Designing a minibinder against a Chloroflexota protein

The target was a pyridoxamine 5'-phosphate oxidase putative domain-containing protein from a Chloroflexota bacterium, or possibly one domain of it. The site was a largely hydrophobic surface of strands, bordered by loops and helices bearing several arginines.

Target sequence: MPMILPDEVKDRVNGALDEGFPLVLMAVSADAQPVVSFRGSAQTYGDDALAVWVRGEPSSTLEAITQNPSVAMTYTNMPARKFFIFRGQAAVTTDQQQRDAIWEGQHDLEKSRDMERQGTAVIIRLDSVQGSGVNMTRD

Starting minibinder, 85 residues: MSEIYKFVKEESGNPDEKLEALAEIALKALAASRYFDEEEIEEAKKRFPSPSAQELFEALVKLFRKFAFVDTDAEWTLEEIAEQV

Backbone model:
């Protein structure tokens, strides 16, 4: 089956910061150690990917994904009883059209923290999504 | 040395399995950090099968409690997580 995120999953990801529950990103560094981060910028990217905008340098997350692109992300909403674990391959994009789309797709709070768009756009091509009524794996 | 540093060695060498284990711990830690009291956190911790997973859960609960949505781009290395316990 092709990876096509259901509308509910897309709505949950794209609304997470308004709900008060940023997604959490997990990566593995070159020395095989966890790197964990809040990703308030998390958003869907097309039907089969997520994207984040990473502010600040140096970034332990960016260093980790450069060495090992495998990442996981979590959506957590306890009051709604909705939980998802996303797994995928992360890649930095320098394509200006993609960067502009990802910056524009952020919550206004996130935009306000980087009005000069100096951050790094990352696209996470999803391998799987599991949780609250969803179990999808890319062919 | 904290048990947390053993987590990577105690999980399988497969990066995907390590990420799945880490994601489950982080997911549960975030939920617990927002909605559980100390007794509920202790009960949740005991459900993890290894001391390293239990300590990682506890550390992430403490860390996530400190960093509400004010810092929506915060990052932590294993060393910074380990400082919580």
């Amino acid at each position: 089956m092709p990876m096509i995120l259901p509308d509910e999953v897309k709505d949950r990801v794209n609304g997470a910061l308004d709900e008060g529950f940023p997604l959490v990103l997990m990566a593995v560094s070159a020395d095989a150690q966890p790197v964990v981060s809040f990703r308030g910028s998390a958003q869907t990217y097309g039907d089969d990917a997520l994207a984040v905008w990473v502010r600040g340098e140096p970034s332990s997350t960016l260093e980790a994904i450069t060495q090992n692109p495998s990442v996981a992300m979590t959506y957590t909403n306890m009051p709604a009883r909705k939980f998802f674990i996303f797994r995928g391959q992360a890649a930095v994009t320098t394509d200006q059209q993609q960067r502009d789309a990802i910056w524009e797709g952020q919550h206004d709070l996130e935009k306000s923290r980087d009005m000069e768009r100096q951050g790094t756009a990352v696209i996470i091509r999803l391998d799987s999504v599991q949780g609250s009524g969803v179990n999808m794996t890319r062919d | 040395m904290s048990e947390i540093y053993k987590f990577v060695k105690e999980e399988s060498g497969n990066p995907d399995e390590k990420l799945e284990a880490l994601a489950e711990i982080a997911l549960k830690a975030l939920a617990a950090s927002r909605y559980f009291d100390e007794e509920e956190i202790e009960e949740a911790k005991k459900r993890f099968p290894s001391p390293s997973a239990q300590e990682l859960f506890e550390a992430l609960v403490k860390l996530f409690r400190k960093f509400a949505f004010v810092d929506t781009d915060a990052e932590w290395t294993l060393e910074e997580i380990a400082e919580q316990v």

All structures and outcomes here were computed predictions; none was measured. Below, target residues are labelled as such, and all others belong to the binder.

1. The first candidate changed A to Y at position 31, R to M at 34, D to W at 73 and T to Y at 77. D73 had formed salt bridges with target R39 and R55; the others only grazed the surface. Predicted binding was far weaker than at the start, with no reliable pose. Losing the acid beside two arginines may have contributed.

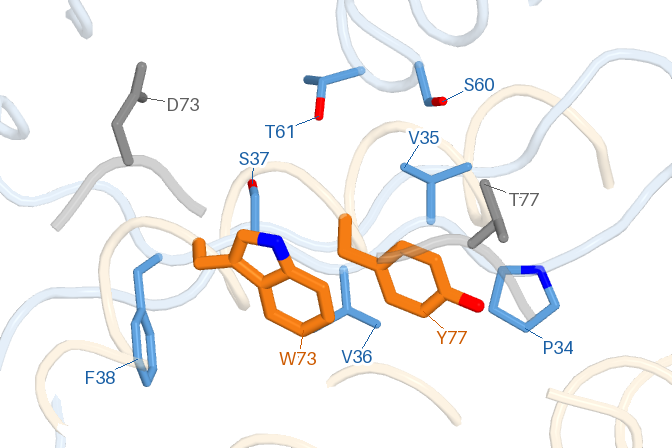
D to W at 73 and T to Y at 77, overlaid on the earlier pose, with old side chains gray, new ones orange and target residues, including P34, F38 and S60, blue. Here and below, any dashes link polar atoms that lie close in one sampled model; the discussion ignores those that don't recur across predictions.

2. Next came A to E at position 23, T to I at 72 and A to D at 74. A23 had touched target I85, T72 had hydrogen-bonded to target G40 and E110, and A74 had paired backbones with target F38. The candidate was predicted to bind far more weakly. It could not be placed confidently, but new charges beside hydrophobic residues were plausibly costly.

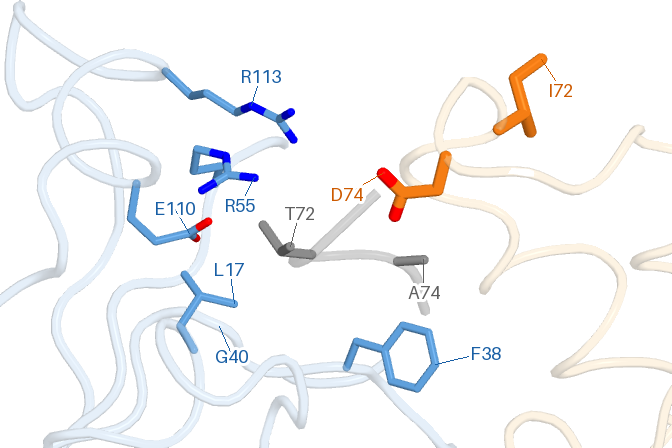
T to I at 72 and A to D at 74, overlaid on the earlier pose near target F38, G40 and E110.

3. The substitutions were L to N at position 19, L to F at 22 and Y to A at 35. Both leucines had covered the patch around target M26, while Y35 lay against target F21, M78 and P79. Much weaker binding was predicted, and the pose was uncertain. Polar asparagine probably suited the patch poorly.

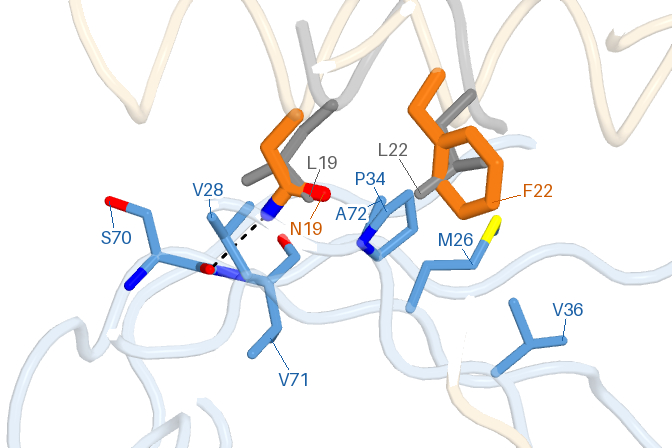
L to N at 19 and L to F at 22, with target M26, V28 and P34.

4. This candidate changed A to Y at position 26, L to H at 30 and E to Y at 75. A26 had touched target M26, and L30 target F38 and T76. E75 had paired with target R39 and hydrogen-bonded to target S59, S60 and T61. Predicted binding weakened sharply, leaving no dependable pose. Tyrosine presumably could not reproduce the carboxylate's network.

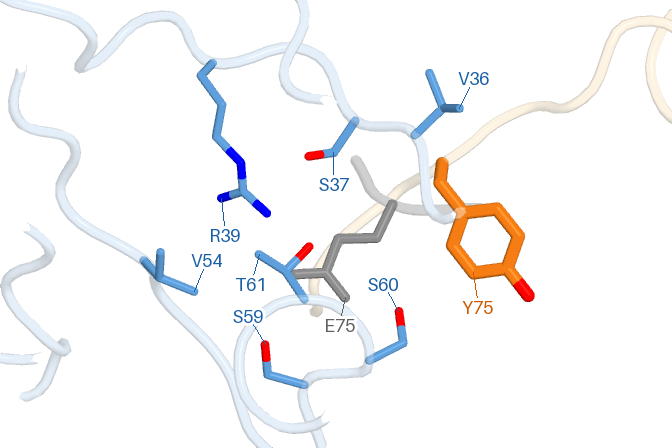
E to Y at 75, with target R39, S59, S60 and T61.

5. L to N at position 27 accompanied R to Q at 34 and Y to V at 35. L27 had contacted target T74, F83 and I85, R34 very little, and Y35 target F21, M78 and P79. Predicted to bind more tightly, this became the best design so far. N27 hydrogen-bonded to target T74 and Q34 to the backbone of target T76 and M78, while V35 still touched target M78. The new bonds may have outweighed the lost packing.

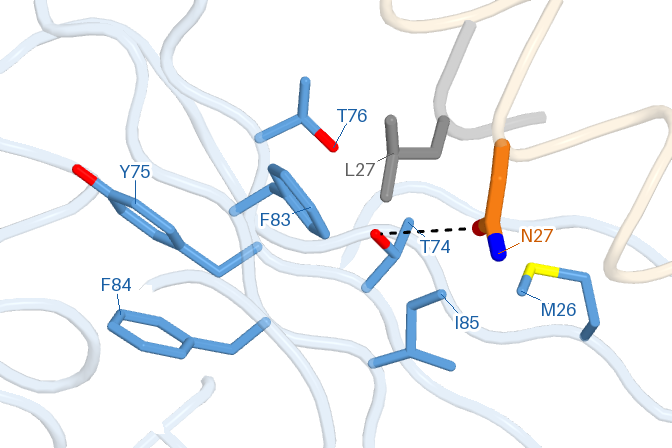
L to N at 27, with target T74, F83 and I85.

6. Onto that design went P to K at position 15, K to L at 18, F to Y at 67 and A to M at 68. P15 had made little contact, K18 had touched target A32, and the other two target F38. Predicted binding tightened, and all four were kept. K15 and L18 lay against target V28 and A32, and M68 reached target P22, suggesting a benefit from broader nonpolar coverage.

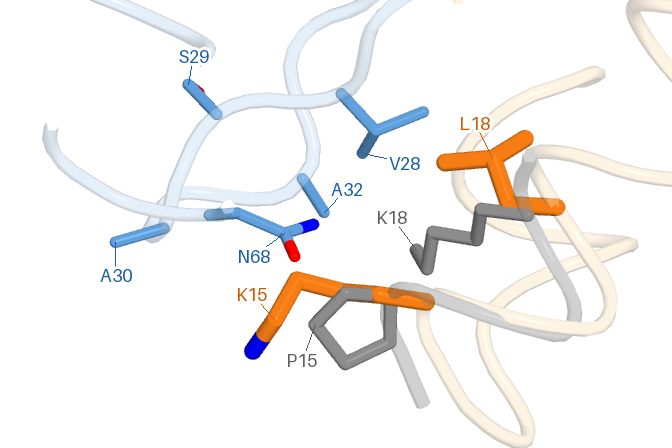
P to K at 15 and K to L at 18, with target V28, A30 and A32.

7. The next candidate changed F to M at position 64, D to M at 71 and E to R at 75. F64 had covered target V24, V36 and F38, D71 was peripheral, and E75 held its network around target R39. It was predicted to bind far more weakly, without a trustworthy pose. Repulsion between R75 and target R39 was one likely cause.

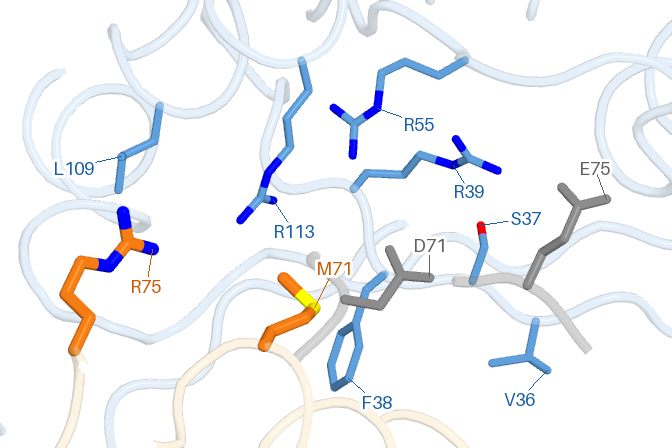
E to R at 75 and D to M at 71, overlaid on the earlier pose near target F38, R39 and R55.

8. Here the substitutions were A to M at position 26, F to K at 64, D to Y at 73 and L to I at 78. The old residues' partners had included target M26, V36, R39 and P34, respectively. Weaker binding was predicted. I78 preserved its contacts, but K64 lost target V24 and V36, and Y73 lacked the salt bridge; either loss could have mattered.

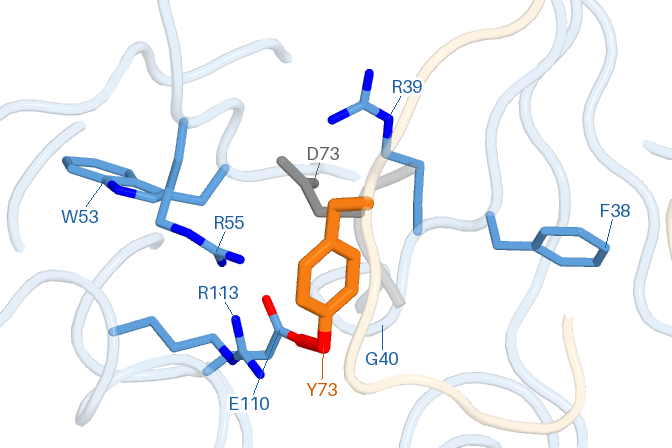
D to Y at 73, with target R39, R55 and R113.

9. L to Y at position 22 came with A to P at 23 and L to A at 60. Both leucines had touched target V36, L22 also met target M26 and P34, and A23 made little contact. Modelled binding was much weaker, with no reliable placement. Proline, lacking a backbone amide hydrogen, may have disrupted the binder's second helix.

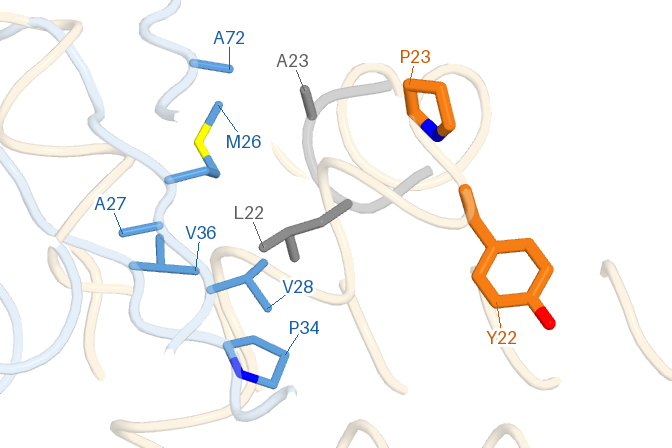
L to Y at 22 and A to P at 23, overlaid on the earlier pose near target M26, P34 and V36.

10. This candidate changed V to M at position 8, L to I at 18 and A to L at 26. V8 had contacted target A32 and P34, L18 target V28 and A32, and A26 target M26. It was predicted to bind far more weakly. M8 and L26 gained contacts, but I18 lost target A32 and K15 lost its packing. Added bulk perhaps shifted the second helix.

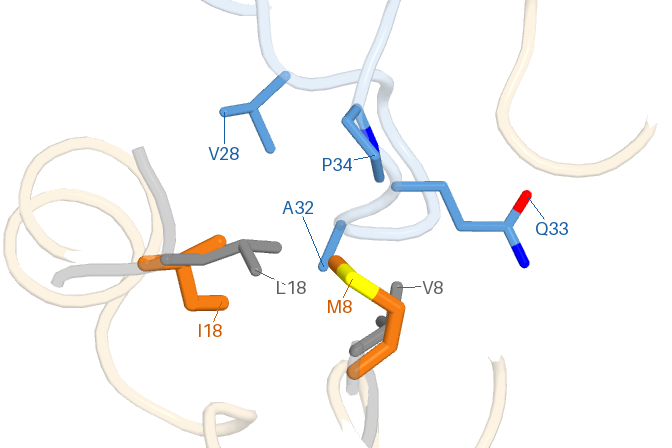
V to M at 8 and L to I at 18, with target V28, A32 and P34.

11. Next were E to R at position 11, L to Q at 30 and T to P at 72. E11 had no lasting contact, L30 had touched target V24 and T76, and T72 had hydrogen-bonded to target G40, E110 and R113. Tighter binding was predicted, so this replaced candidate 6 as the best design so far. Q30 added hydrogen bonds to target T74, T76 and the backbone of target P22. P72 gave up threonine's side-chain bonds but had backbone bonds with target R39 and G40, and R11 stayed free. The new bonds or a stiffer loop could have helped.

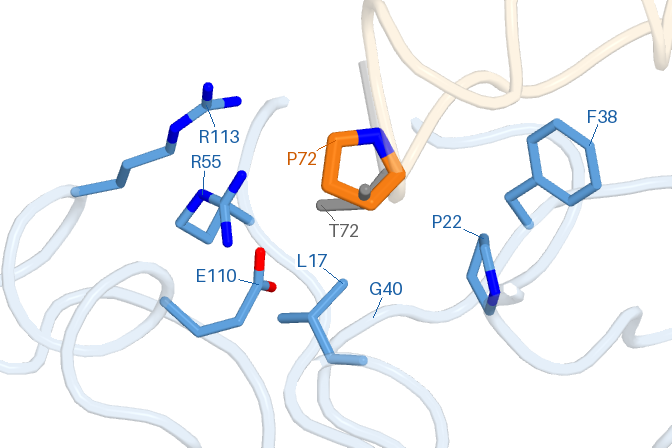
T to P at 72, with target L17, P22 and G40.

12. D to E at position 16 joined L to W at 18 and L to F at 22. D16 had formed a salt bridge with target R87, L18 had touched target V28 and A32, and L22 target M26 and V36. Predicted binding weakened. Both rings reached target P34, but E16 lost the bridge, perhaps because the larger side chains altered the fit.

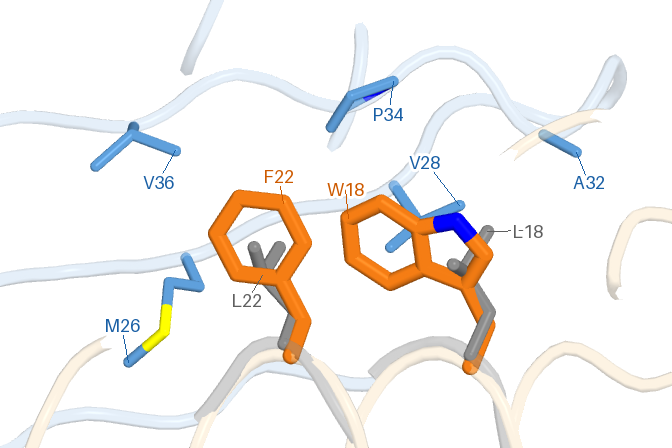
L to F at 22 and L to W at 18, with target M26, V28 and P34.

13. The substitutions were E to H at position 20, A to I at 26, A to V at 74 and E to D at 75. E20 had grazed target R87, and the others' partners included target M26, F38 and R39, respectively. The candidate was predicted to bind more weakly. H20 and I26 gained contacts and D75 kept the polar network, but V74 lost the backbone bond to target F38, a possible cause.

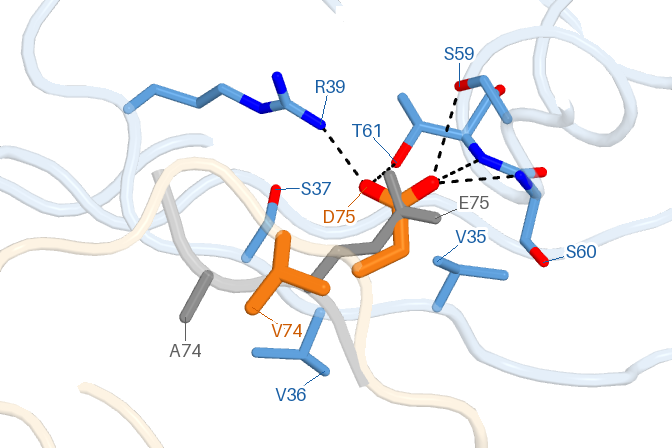
E to D at 75 and A to V at 74, with target S37, R39 and T61.

14. This candidate changed A to E at position 23, F to N at 64 and P to M at 72. A23 had touched target M26, F64 target V24, V36 and F38, and P72 the backbone of target R39 and G40. Binding was predicted to be weaker. E23 paired with target R87, but N64 kept only target F38 and M72 lost the bond to target R39. These losses probably outweighed the gain.

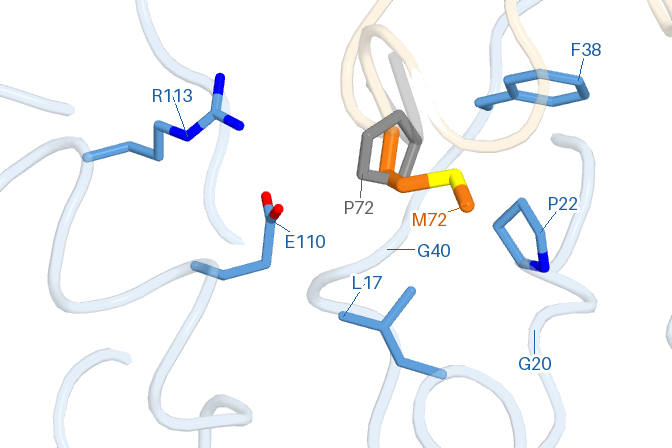
P to M at 72, with target L17, P22 and G40.

15. E to F at position 24 came with Q to L at 30 and V to E at 35. E24 had skimmed target I85, Q30 had hydrogen-bonded to target P22, T74 and T76, and V35 had touched target M78 and P79. Predicted binding was about unchanged, and the substitutions were not kept. L30 lost the hydrogen bonds, while E35 gained a salt bridge with target R81. Either these offset each other or neither mattered much.

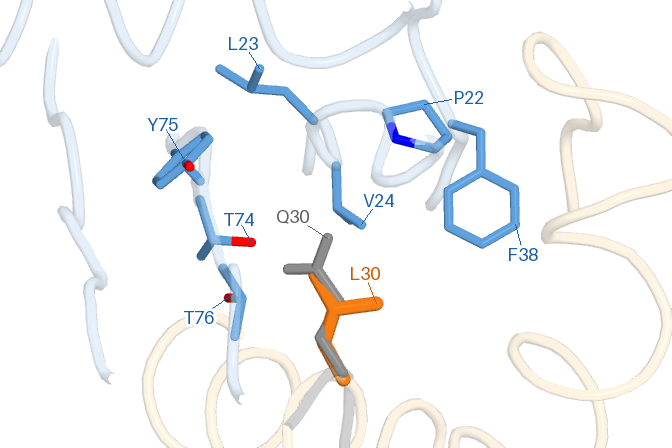
Q to L at 30, with target P22, T74 and T76.

16. Here the substitutions were D to M at position 16, L to I at 22, F to Y at 64 and D to Y at 71. D16 had paired with target R87, L22 and F64 had both touched target V36, and D71 was peripheral. Weaker binding was predicted. M16 lacked the salt bridge, and neither I22 nor Y64 reached target V36, suggesting a looser fit.

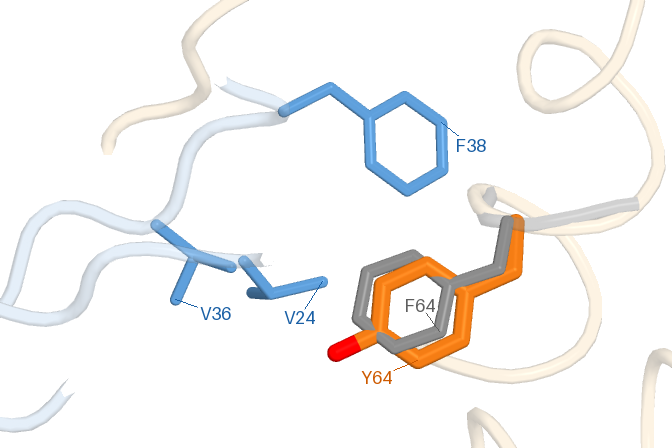
F to Y at 64, with target V24, V36 and F38.

The best design overall was candidate 11, which also carried the substitutions of candidates 5 and 6. It had a confident pose and was predicted to bind far more tightly than the start.

Final sequence: MSEIYKFVKERSGNKDELLEALAEIANKAQAASQVFDEEEIEEAKKRFPSPSAQELFEALVKLFRKYMFVDPDAEWTLEEIAEQV

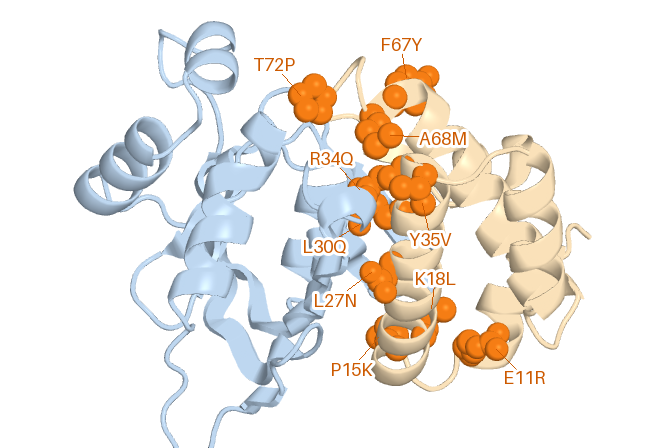
The final complex, with the target pale blue, the binder pale orange and side chains that differ from the start as orange spheres.

Because substitutions always came in groups, the preferences at single positions remained inferences. The predictions favored a hydrophobic core, with L18, L19 and L22 over the patch around target M26 and V28, and F64 and M68 around target F38. They also favored backbone pairing from P72, A74, W76 and L78 along target P34 to G40. Acids suited the rim: E75 by target R39 and S59 to T61, D73 by target R55, and D16 by target R87. Amides at 27, 30 and 34 fitted near target T74 and T76, although leucine also served at 30.

The predictions disfavored every candidate that enlarged A23, A26 or A74, replaced L22 or F64, or altered D16, D73 or E75, even conservatively. Extra contacts alone did not ensure tighter predicted binding; the favored designs added them while keeping the core, the backbone pairing and the E75 network intact.